# Shaping a minibinder against a phosphorylated carbohydrates phosphatase

The target is a phosphorylated carbohydrates phosphatase from Acidobacteriota, or possibly one domain of it: MALAAVIFDFDGVLADSEPVHLQVFQTVLDSIGITFTAEEYYAKYLGYSDRDAFVQVLKDRGLTIEDASLEALLETKQALFPQAIGDHALYPGAAECIARVAAHVPVAIASGALRHEIELILARSGLDGRFPVIVAAGETPRSKPAPDPYARAFALLDASGALRAGAAPTDVVAIEDSEWGLQSARGAGLRTLAVLTSYGKDSLPSADAWVPSIAAVTIAELEGLVDARSIRA

The starting design is an 81-residue minibinder: SNGLSERERRILYKSAKIYMKYLVKLIKEALEEGDDETAETYVDTLERIVNTHNDKKMEKKLKKLQKEYYKLYRRNKRRRQ

Computed backbone of the complex, before any changes:
Amino acid sequence: MALAAVIFDFDGVLADSEPVHLQVFQTVLDSIGITFTAEEYYAKYLGYSDRDAFVQVLKDRGLTIEDASLEALLETKQALFPQAIGDHALYPGAAECIARVAAHVPVAIASGALRHEIELILARSGLDGRFPVIVAAGETPRSKPAPDPYARAFALLDASGALRAGAAPTDVVAIEDSEWGLQSARGAGLRTLAVLTSYGKDSLPSADAWVPSIAAVTIAELEGLVDARSIRA
Amino acid sequence: SNGLSERERRILYKSAKIYMKYLVKLIKEALEEGDDETAETYVDTLERIVNTHNDKKMEKKLKKLQKEYYKLYRRNKRRRQ
């Protein structure tokens, strides 16, 4: 069996958390007199960290922000997130996909989300302990699209003894929803599978294959991406 | 307001108050520089925050800054004509 592991992105792949992030952004920004729309969030700010998003939203409105105010907004967002995320944060089919894949190979997460947010959603979904490796925001020198998060996840899987002997990055599939995440995984030498949650196929040229949703991911599809017949030099 | 707990409102007000104090500083700086357009943006933002939280103390400060803003606006409008 050639498939050695699967590394999942979190937001937009496993967790339907972007609407919750939007809701909390809207609540915080409204409290400081700023109307923030879903349209502009998805069109302009989706790839930003929380910090960069607050700064850029204010900048786009002719406003600046000092460090003390920014830290207070970030703390407020973090304090509101647990209530806003609720108990149903996973995409339909995500838990089933994780269970199916984990029965065959080790699984990991490589995400731009904060570790606490990932762990909260996993715990509330009954999935705490299911991921031997999680690489979260701030845990590597560079974030996506740099290869660092996926390279780190692979290295930790390898060091843990979870990977079969002789496993290479090309035996691992990353599942992503964004071009910058796909570039990160490809840069780490992984095969890439895109879910079309956030962007259309034409916006995702770094994917080796595409599926409409996490529910549509099969073991056969994943194995096909690392199979000798699918490998390209 | 809708769906927000009392705890959530307190948290939101705490961070909003820090930002309002910063906006007051920025308004004063823009007024000193004669930059009525920048001052307008900050004044409008501060007014929305004050109204959102019903901050009566900041409302008094805002009214004083608004008077200064309107004086500058009229002066600059005359010069631009």

The site considered here brings together two stretches of the target. One runs along a helix through T27, V28, S31 and I32 and into a loop at G33. The other passes from L58 through a loop, G62 to E66, and into a helix bearing S69, A72, L73, T76 and L80. Together they offer a mixture of aliphatic side chains, hydroxyl groups and exposed backbone.

All structures and outcomes below are computed predictions, and no binding has been measured. Each round makes one or more mutations in the template, meaning the best design so far, and a variant that outperforms the template replaces it. The first template is the starting design, which has no reliably predicted position on the target.

## Round 1: T45Q

The T45Q variant outperforms the starting design in silico and becomes the template. Position 45 lies in the binder's second helix. The complex is now well defined, with the new glutamine hydrogen bonding to the backbone of target I32 and resting against target L63.

Glutamine reaches farther than threonine and ends in an amide, a good partner for exposed backbone. It also suits a helix better than the β-branched threonine. Either property could contribute, although there are no dependable starting contacts for comparison.

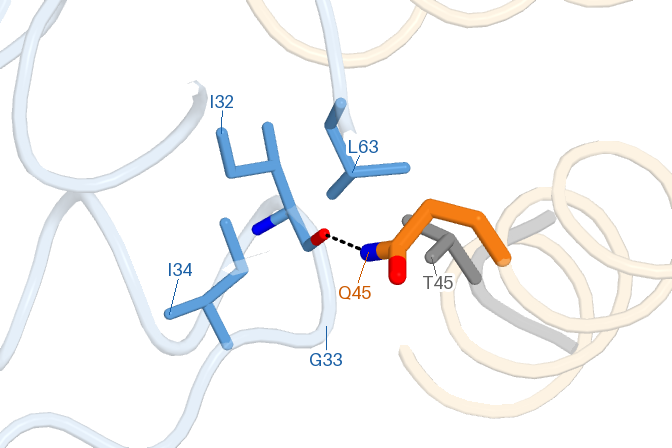
T45Q near target I32, G33, I34 and L63, with the old side chain in gray, the new one in orange and target residues in blue. The close-ups each come from a single predicted structure, whose polar contacts are dashed; the text follows the consensus of the predictions, so the two can differ.

## Round 2: S15A

S15A underperforms the template in silico by a wide margin and is discarded. In the template, S15 of the binder's first helix sits against target A72 and hydrogen bonds to target T76. With alanine there, the binder can no longer be placed with confidence.

Alanine is serine without the hydroxyl, so it adds no bulk, and it is a better helix former. The likeliest explanation is therefore the loss of the hydrogen bond.

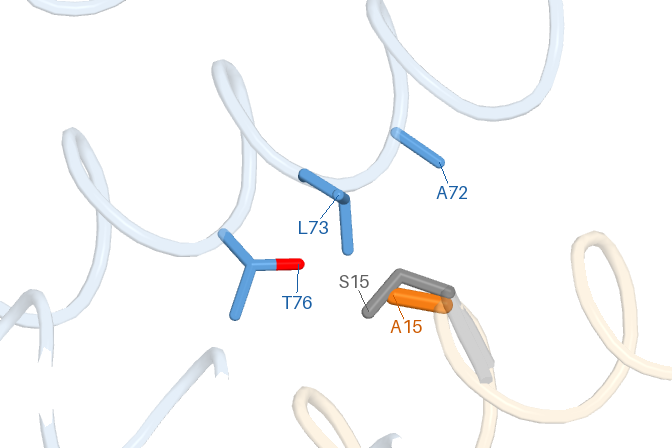
S15A beside target A72, L73 and T76.

## Round 3: K28E/T52V

Together, K28E/T52V outperform the template in silico, and both mutations are carried forward. Binder position 28, in the first helix, makes no consistent contact with the target as either lysine or glutamate. In the second helix, T52 only grazes target D30 and S31, whereas V52 settles against S31.

Valine keeps the branched shape of threonine but replaces its hydroxyl with a methyl group, which may make for a snugger fit. The charge reversal at position 28 could also act indirectly, so neither mutation can be given the credit alone.

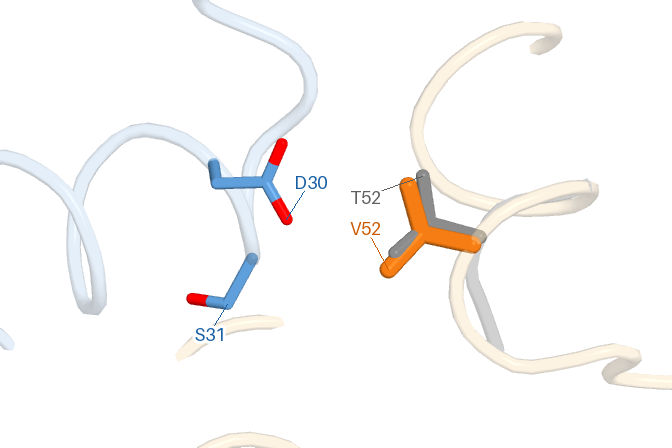
T52V next to target D30 and S31.

## Round 4: S15M

With S15M, the design underperforms severely in silico, and the template keeps its serine. That serine touches target A72 and L73 while hydrogen bonding to T76. Methionine lies against all of these and reaches target V28 as well, but the hydrogen bond is gone. Elsewhere, binder L12 loses contact with target V28, and binder Y19 with target I65.

The longer side chain appears to make room for itself at its neighbors' expense. A residue can thus touch more of the target while the modelled interface as a whole deteriorates.

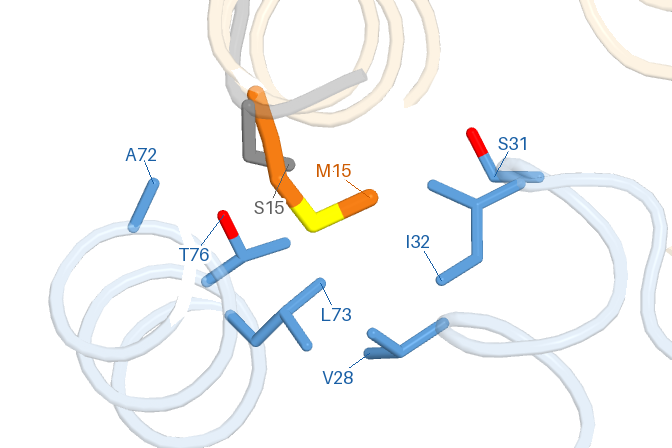
S15M among target V28, S31, I32, A72, L73 and T76.

## Round 5: S15Y/Y19E

The double mutant S15Y/Y19E greatly underperforms in silico and is set aside. In the template, Y19 of the first helix nestles among target I32, L58, I65 and S69 and hydrogen bonds to the backbone of T64. The variant has no dependable binding geometry.

Both changes are plausible causes. Tyrosine puts a large ring where binder S15 fits closely against the target helix, and glutamate brings a charge to a mostly hydrophobic patch, where shedding water would be costly.

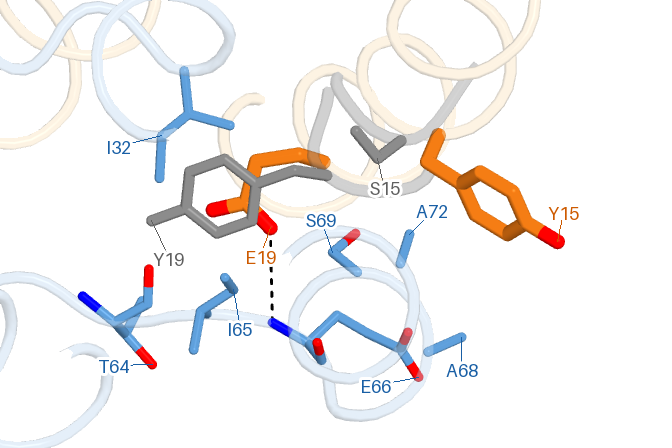
S15Y and Y19E with target I32, T64, I65, E66, A68, S69 and A72.

## Round 6: Y22L/I49L

In silico, Y22L/I49L underperforms the template heavily, so neither mutation is kept. Binder Y22, in the first helix, lies along target loop residues T64, I65 and E66, while binder I49, in the second helix, meets target I32. After the substitutions, the prediction settles on no clear complex.

Leucine is hydrophobic, but it lacks the flat face of tyrosine and branches at a different carbon from isoleucine. Shape may therefore matter at one or both positions.

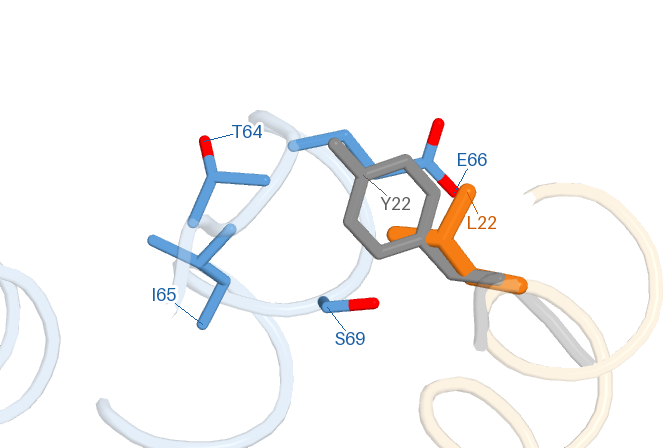
Y22L, with the variant superimposed on the template's pose, beside target T64, I65, E66 and S69.

## Round 7: S15K/I49T

S15K/I49T underperforms by a large margin in silico and is dropped. The template's contacts, from binder S15 to target A72, L73 and T76 and from binder I49 to target I32, give way to an uncertain placement.

Lysine is long and charged, and threonine offers target I32 less nonpolar surface than isoleucine does. Given the single mutations at position 15, lysine alone might account for the result, so this round says little about position 49.

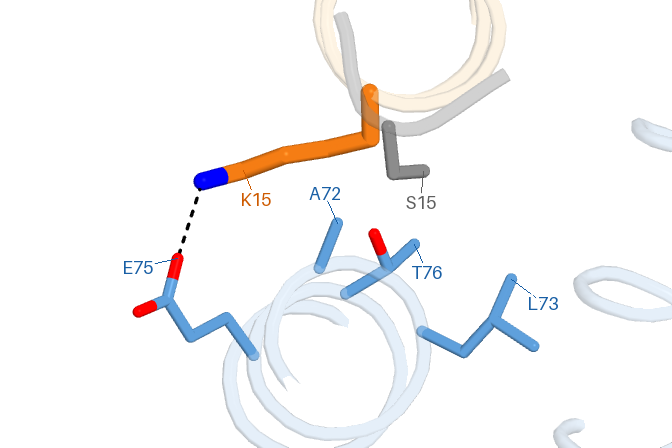
S15K near target A72, L73, E75 and T76.

## Round 8: Y42W

The single mutation Y42W makes the design underperform sharply in silico, and tyrosine stays. Y42, in the binder's second helix, leans on target L63. The tryptophan variant yields no trustworthy arrangement of the two proteins.

The larger indole ring may not fit beside the target loop, or it may disturb the packing of the binder's own helices. The modest original contact does not by itself explain so large an effect.

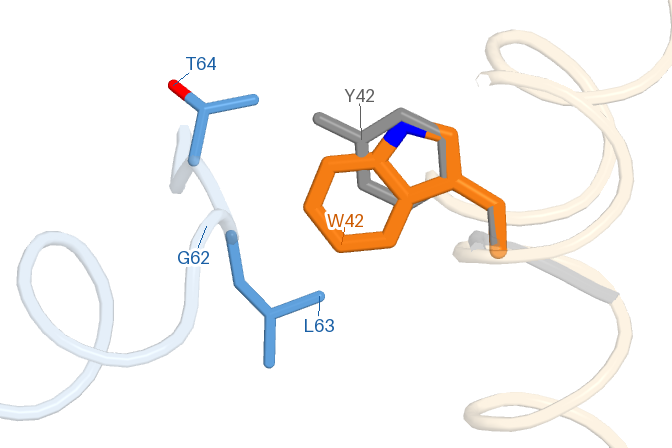
Y42W, with the variant overlaid on the template's pose, next to target G62, L63 and T64.

## Round 9: L12D

L12D strongly underperforms the template in silico and is not retained. From the binder's first helix, L12 spans both sides of the site, touching target T27, V28 and S31 on one and T76 and L80 on the other. With aspartate, the binder has no well-defined place on the target.

Aspartate is shorter than leucine, charged and less favorable in a helix. Burying its carboxylate among these uncharged residues would probably carry a substantial penalty.

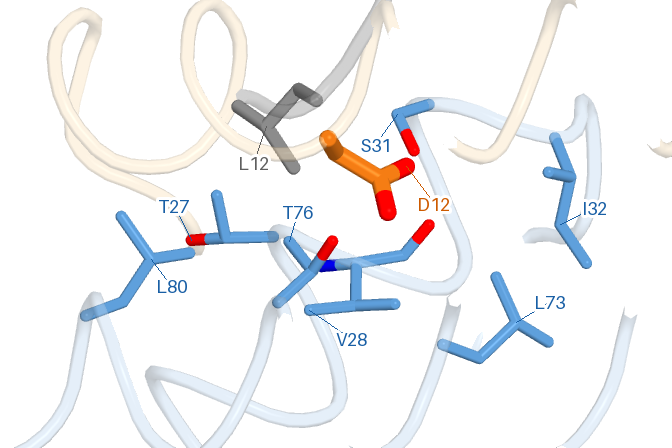
L12D, with the variant set onto the template's pose, among target T27, V28, S31, I32, L73, T76 and L80.

## Round 10: L12A

The L12A variant also underperforms drastically in silico, leaving the template unchanged. Where leucine bridges the target helices bearing V28 and L80, alanine supports no convincing complex.

This result refines the previous one. Alanine is uncharged and readily forms helices, so charge and helix disruption cannot explain both outcomes. Position 12 seems to need more nonpolar bulk than a methyl group supplies.

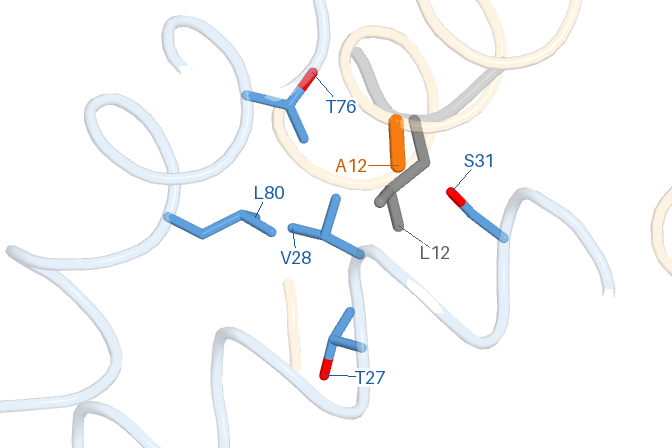
L12A facing target T27, V28, S31, T76 and L80.

## Round 11: A16D/Y22M

Combining A16D/Y22M gives a design that underperforms badly in silico and is rejected. Binder A16, in the first helix, only brushes target S31 and I32, and binder Y22 covers the target loop from T64 to E66. The variant's position cannot be predicted reliably.

A light contact need not mean spare room, and aspartate may be pressing a charge toward target I32. Methionine, meanwhile, replaces a rigid ring with a flexible chain. The paired change cannot separate these effects.

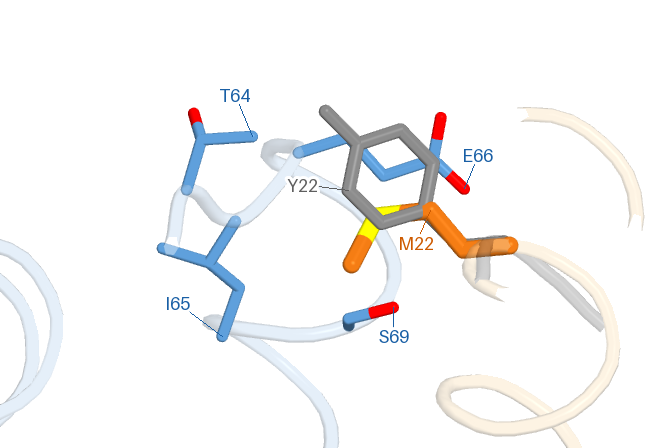
Y22M, with the variant superimposed on the template's pose, alongside target T64, I65, E66 and S69.

## Round 12: Y19F

Y19F outperforms the template in silico and is carried forward with T45Q, K28E and T52V. Phenylalanine preserves the ring's contacts with target I32, L58, I65 and S69 but gives up the hydrogen bond to the backbone of T64. Binder Y22 now forms its own hydrogen bond to target T64.

The ring is apparently the useful part of residue 19. Removing the hydroxyl may suit its hydrophobic surroundings, while a neighbor takes over the polar role. The contrast with S15A shows that the value of a hydroxyl depends on its setting.

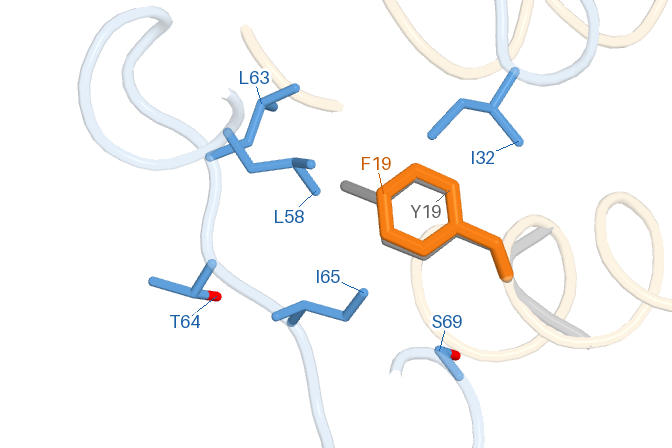
Y19F among target I32, L58, L63, T64, I65 and S69.

## Round 13: A16F

Against the new template, A16F underperforms by a wide margin in silico and is discarded. Binder A16 lies just within reach of target S31 and I32. F16 instead contacts target P132, V133, S160 and A162, because the binder is modelled on a different surface.

A reasonable inference is that the original interface has no room for a ring at this position. The new contacts belong to another, less favored arrangement and add nothing to the original site.

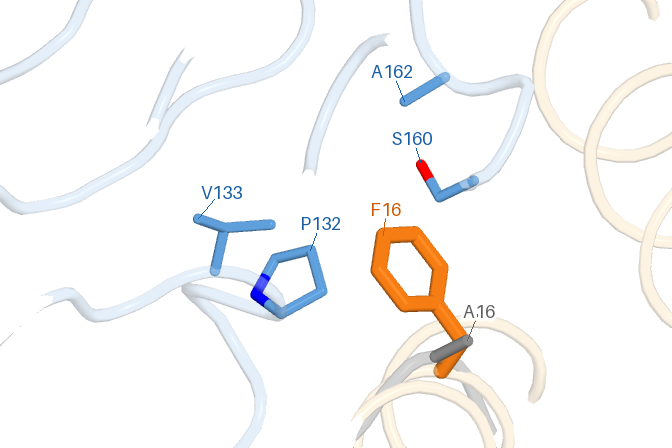
A16F, with the old binder laid onto the new pose, near target P132, V133, S160 and A162.

## Round 14: Y22S/Q45V

Y22S/Q45V underperforms in silico, and the template stands. Binder Y22 lies along target T64, I65 and E66 and hydrogen bonds to T64, whereas serine merely skims E66 and S69. At binder position 45, valine keeps the contact with target L63 but loses glutamine's hydrogen bonds to the backbone of I32 and G33.

Binder I18 gains a contact with target A72, which evidently does not compensate. Both mutations shorten side chains that reach target loops, and either could cause the decline. Because the binder stays docked without Y22, the partner mutations may have mattered in rounds 6 and 11, although the template has since changed.

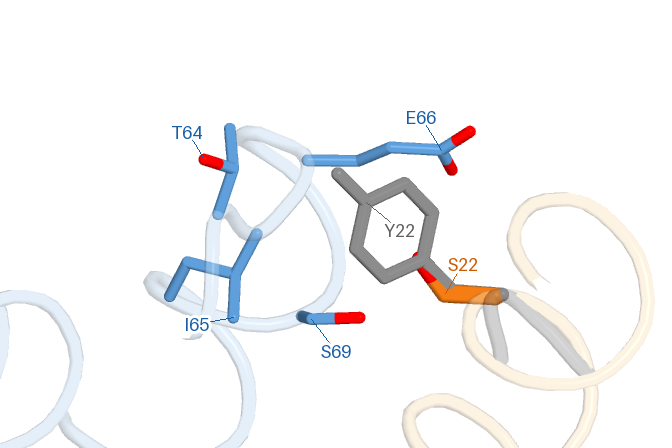
Y22S beside target T64, I65, E66 and S69.

## Round 15: L12V

L12V performs on a par with the template in silico, so leucine is retained. Of leucine's contacts with target T27, V28, S31, T76 and L80, valine keeps only S31. Binder F19 also loses its contact with target S69, and binder V52 its contact with target S31.

These losses do not explain the level outcome. Taken with L12A and L12D, the result suggests that a branched hydrophobic side chain matters more here than the full reach of leucine.

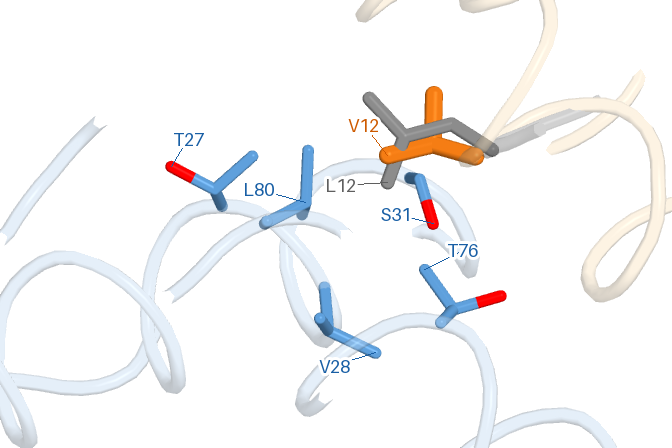
L12V with target T27, V28, S31, T76 and L80.

## Round 16: A16H/I49W

The A16H/I49W variant underperforms severely in silico, and neither change is adopted. In the template, binder A16 lightly touches target S31 and I32, and binder I49 rests on that same I32. With both enlarged, no credible docking emerges.

The two positions approach the same part of the target from different binder helices, so crowding is a likely cause. This agrees with A16F, although either mutation could be responsible.

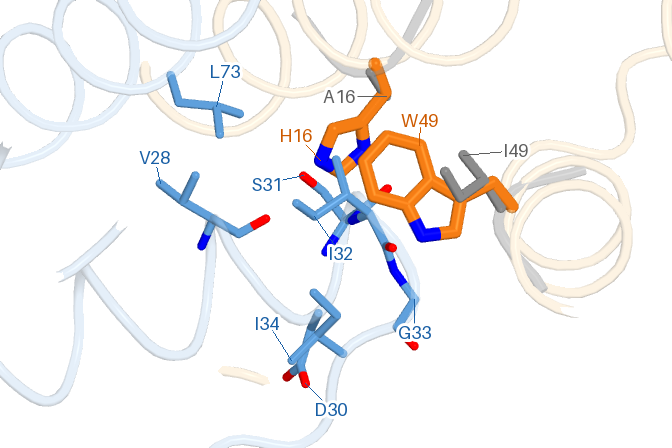
A16H and I49W, with the variant overlaid on the template's pose, around target V28, D30, S31, I32, G33, I34 and L73.

## Round 17: I18Y

In silico, I18Y roughly matches the template and is not carried forward. I18, in the binder's first helix, touches target A68 and S69. Tyrosine keeps these contacts, extends to target A72 and adds a backbone hydrogen bond with S69, while binder F19 loses its contact with that serine.

The gains and the loss may offset each other. Position 18 seems to have room for a larger residue without benefiting from this one.

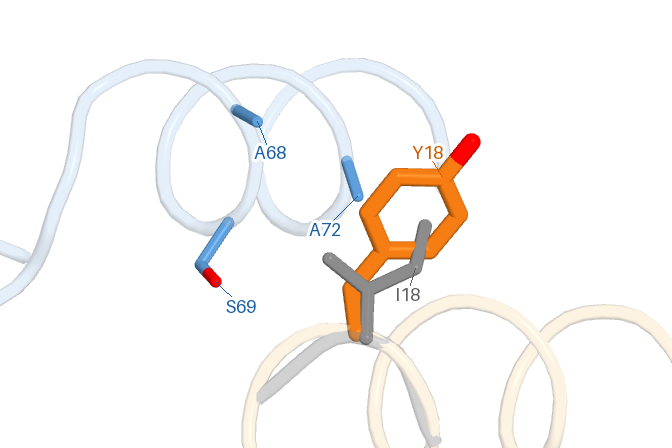
I18Y next to target A68, S69 and A72.

## The resulting design

The best design is the template established in round 12. It carries Y19F/K28E/T45Q/T52V, far outperforms the starting design in silico and has a confidently predicted interface.

Its sequence is: SNGLSERERRILYKSAKIFMKYLVKLIEEALEEGDDETAETYVDQLERIVNVHNDKKMEKKLKKLQKEYYKLYRRNKRRRQ

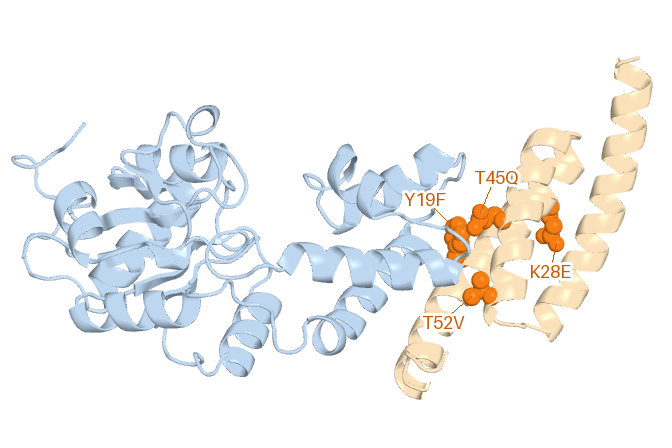
The whole final complex, with the target in pale blue, the binder in pale orange and the side chains changed by Y19F/K28E/T45Q/T52V as orange spheres.

## What this target wants from a binder

The predictions favor a first helix that carries much of the interface through positions 12, 15, 19 and 22. Position 12 calls for a branched hydrophobic residue, either leucine, which bridges target V28 and L80, or valine. Position 15 favors serine, which is small and can hydrogen bond to target T76. At position 19, phenylalanine is preferred to tyrosine against target I32, L58 and I65. Tyrosine at position 22 covers the target loop around T64, although its contribution is never isolated. Binder L4, E8, I11 and I18 extend the contact surface, and position 18 also accepts tyrosine.

On the second helix, the predictions favor glutamine at position 45, reaching the backbone of target I32 and G33, and tyrosine over tryptophan at position 42, against target L63. Binder R48, I49 and V52 meet target G33, I32 and S31 respectively, and binder H53 hydrogen bonds to the backbone of target S31. The support for I49 and V52, like that for the noncontacting E28, comes only from paired mutations.

The changes to avoid, according to the predictions, are aspartate or alanine at binder position 12, replacement of the serine at position 15, and added bulk at positions 16 and 42. With less certainty, the paired mutations also argue against a negative charge at positions 16 and 19. Overall, the modelled site favors closely fitted nonpolar side chains, a small residue facing target S31 and I32, and neutral polar groups placed to reach target T76 and the exposed backbone.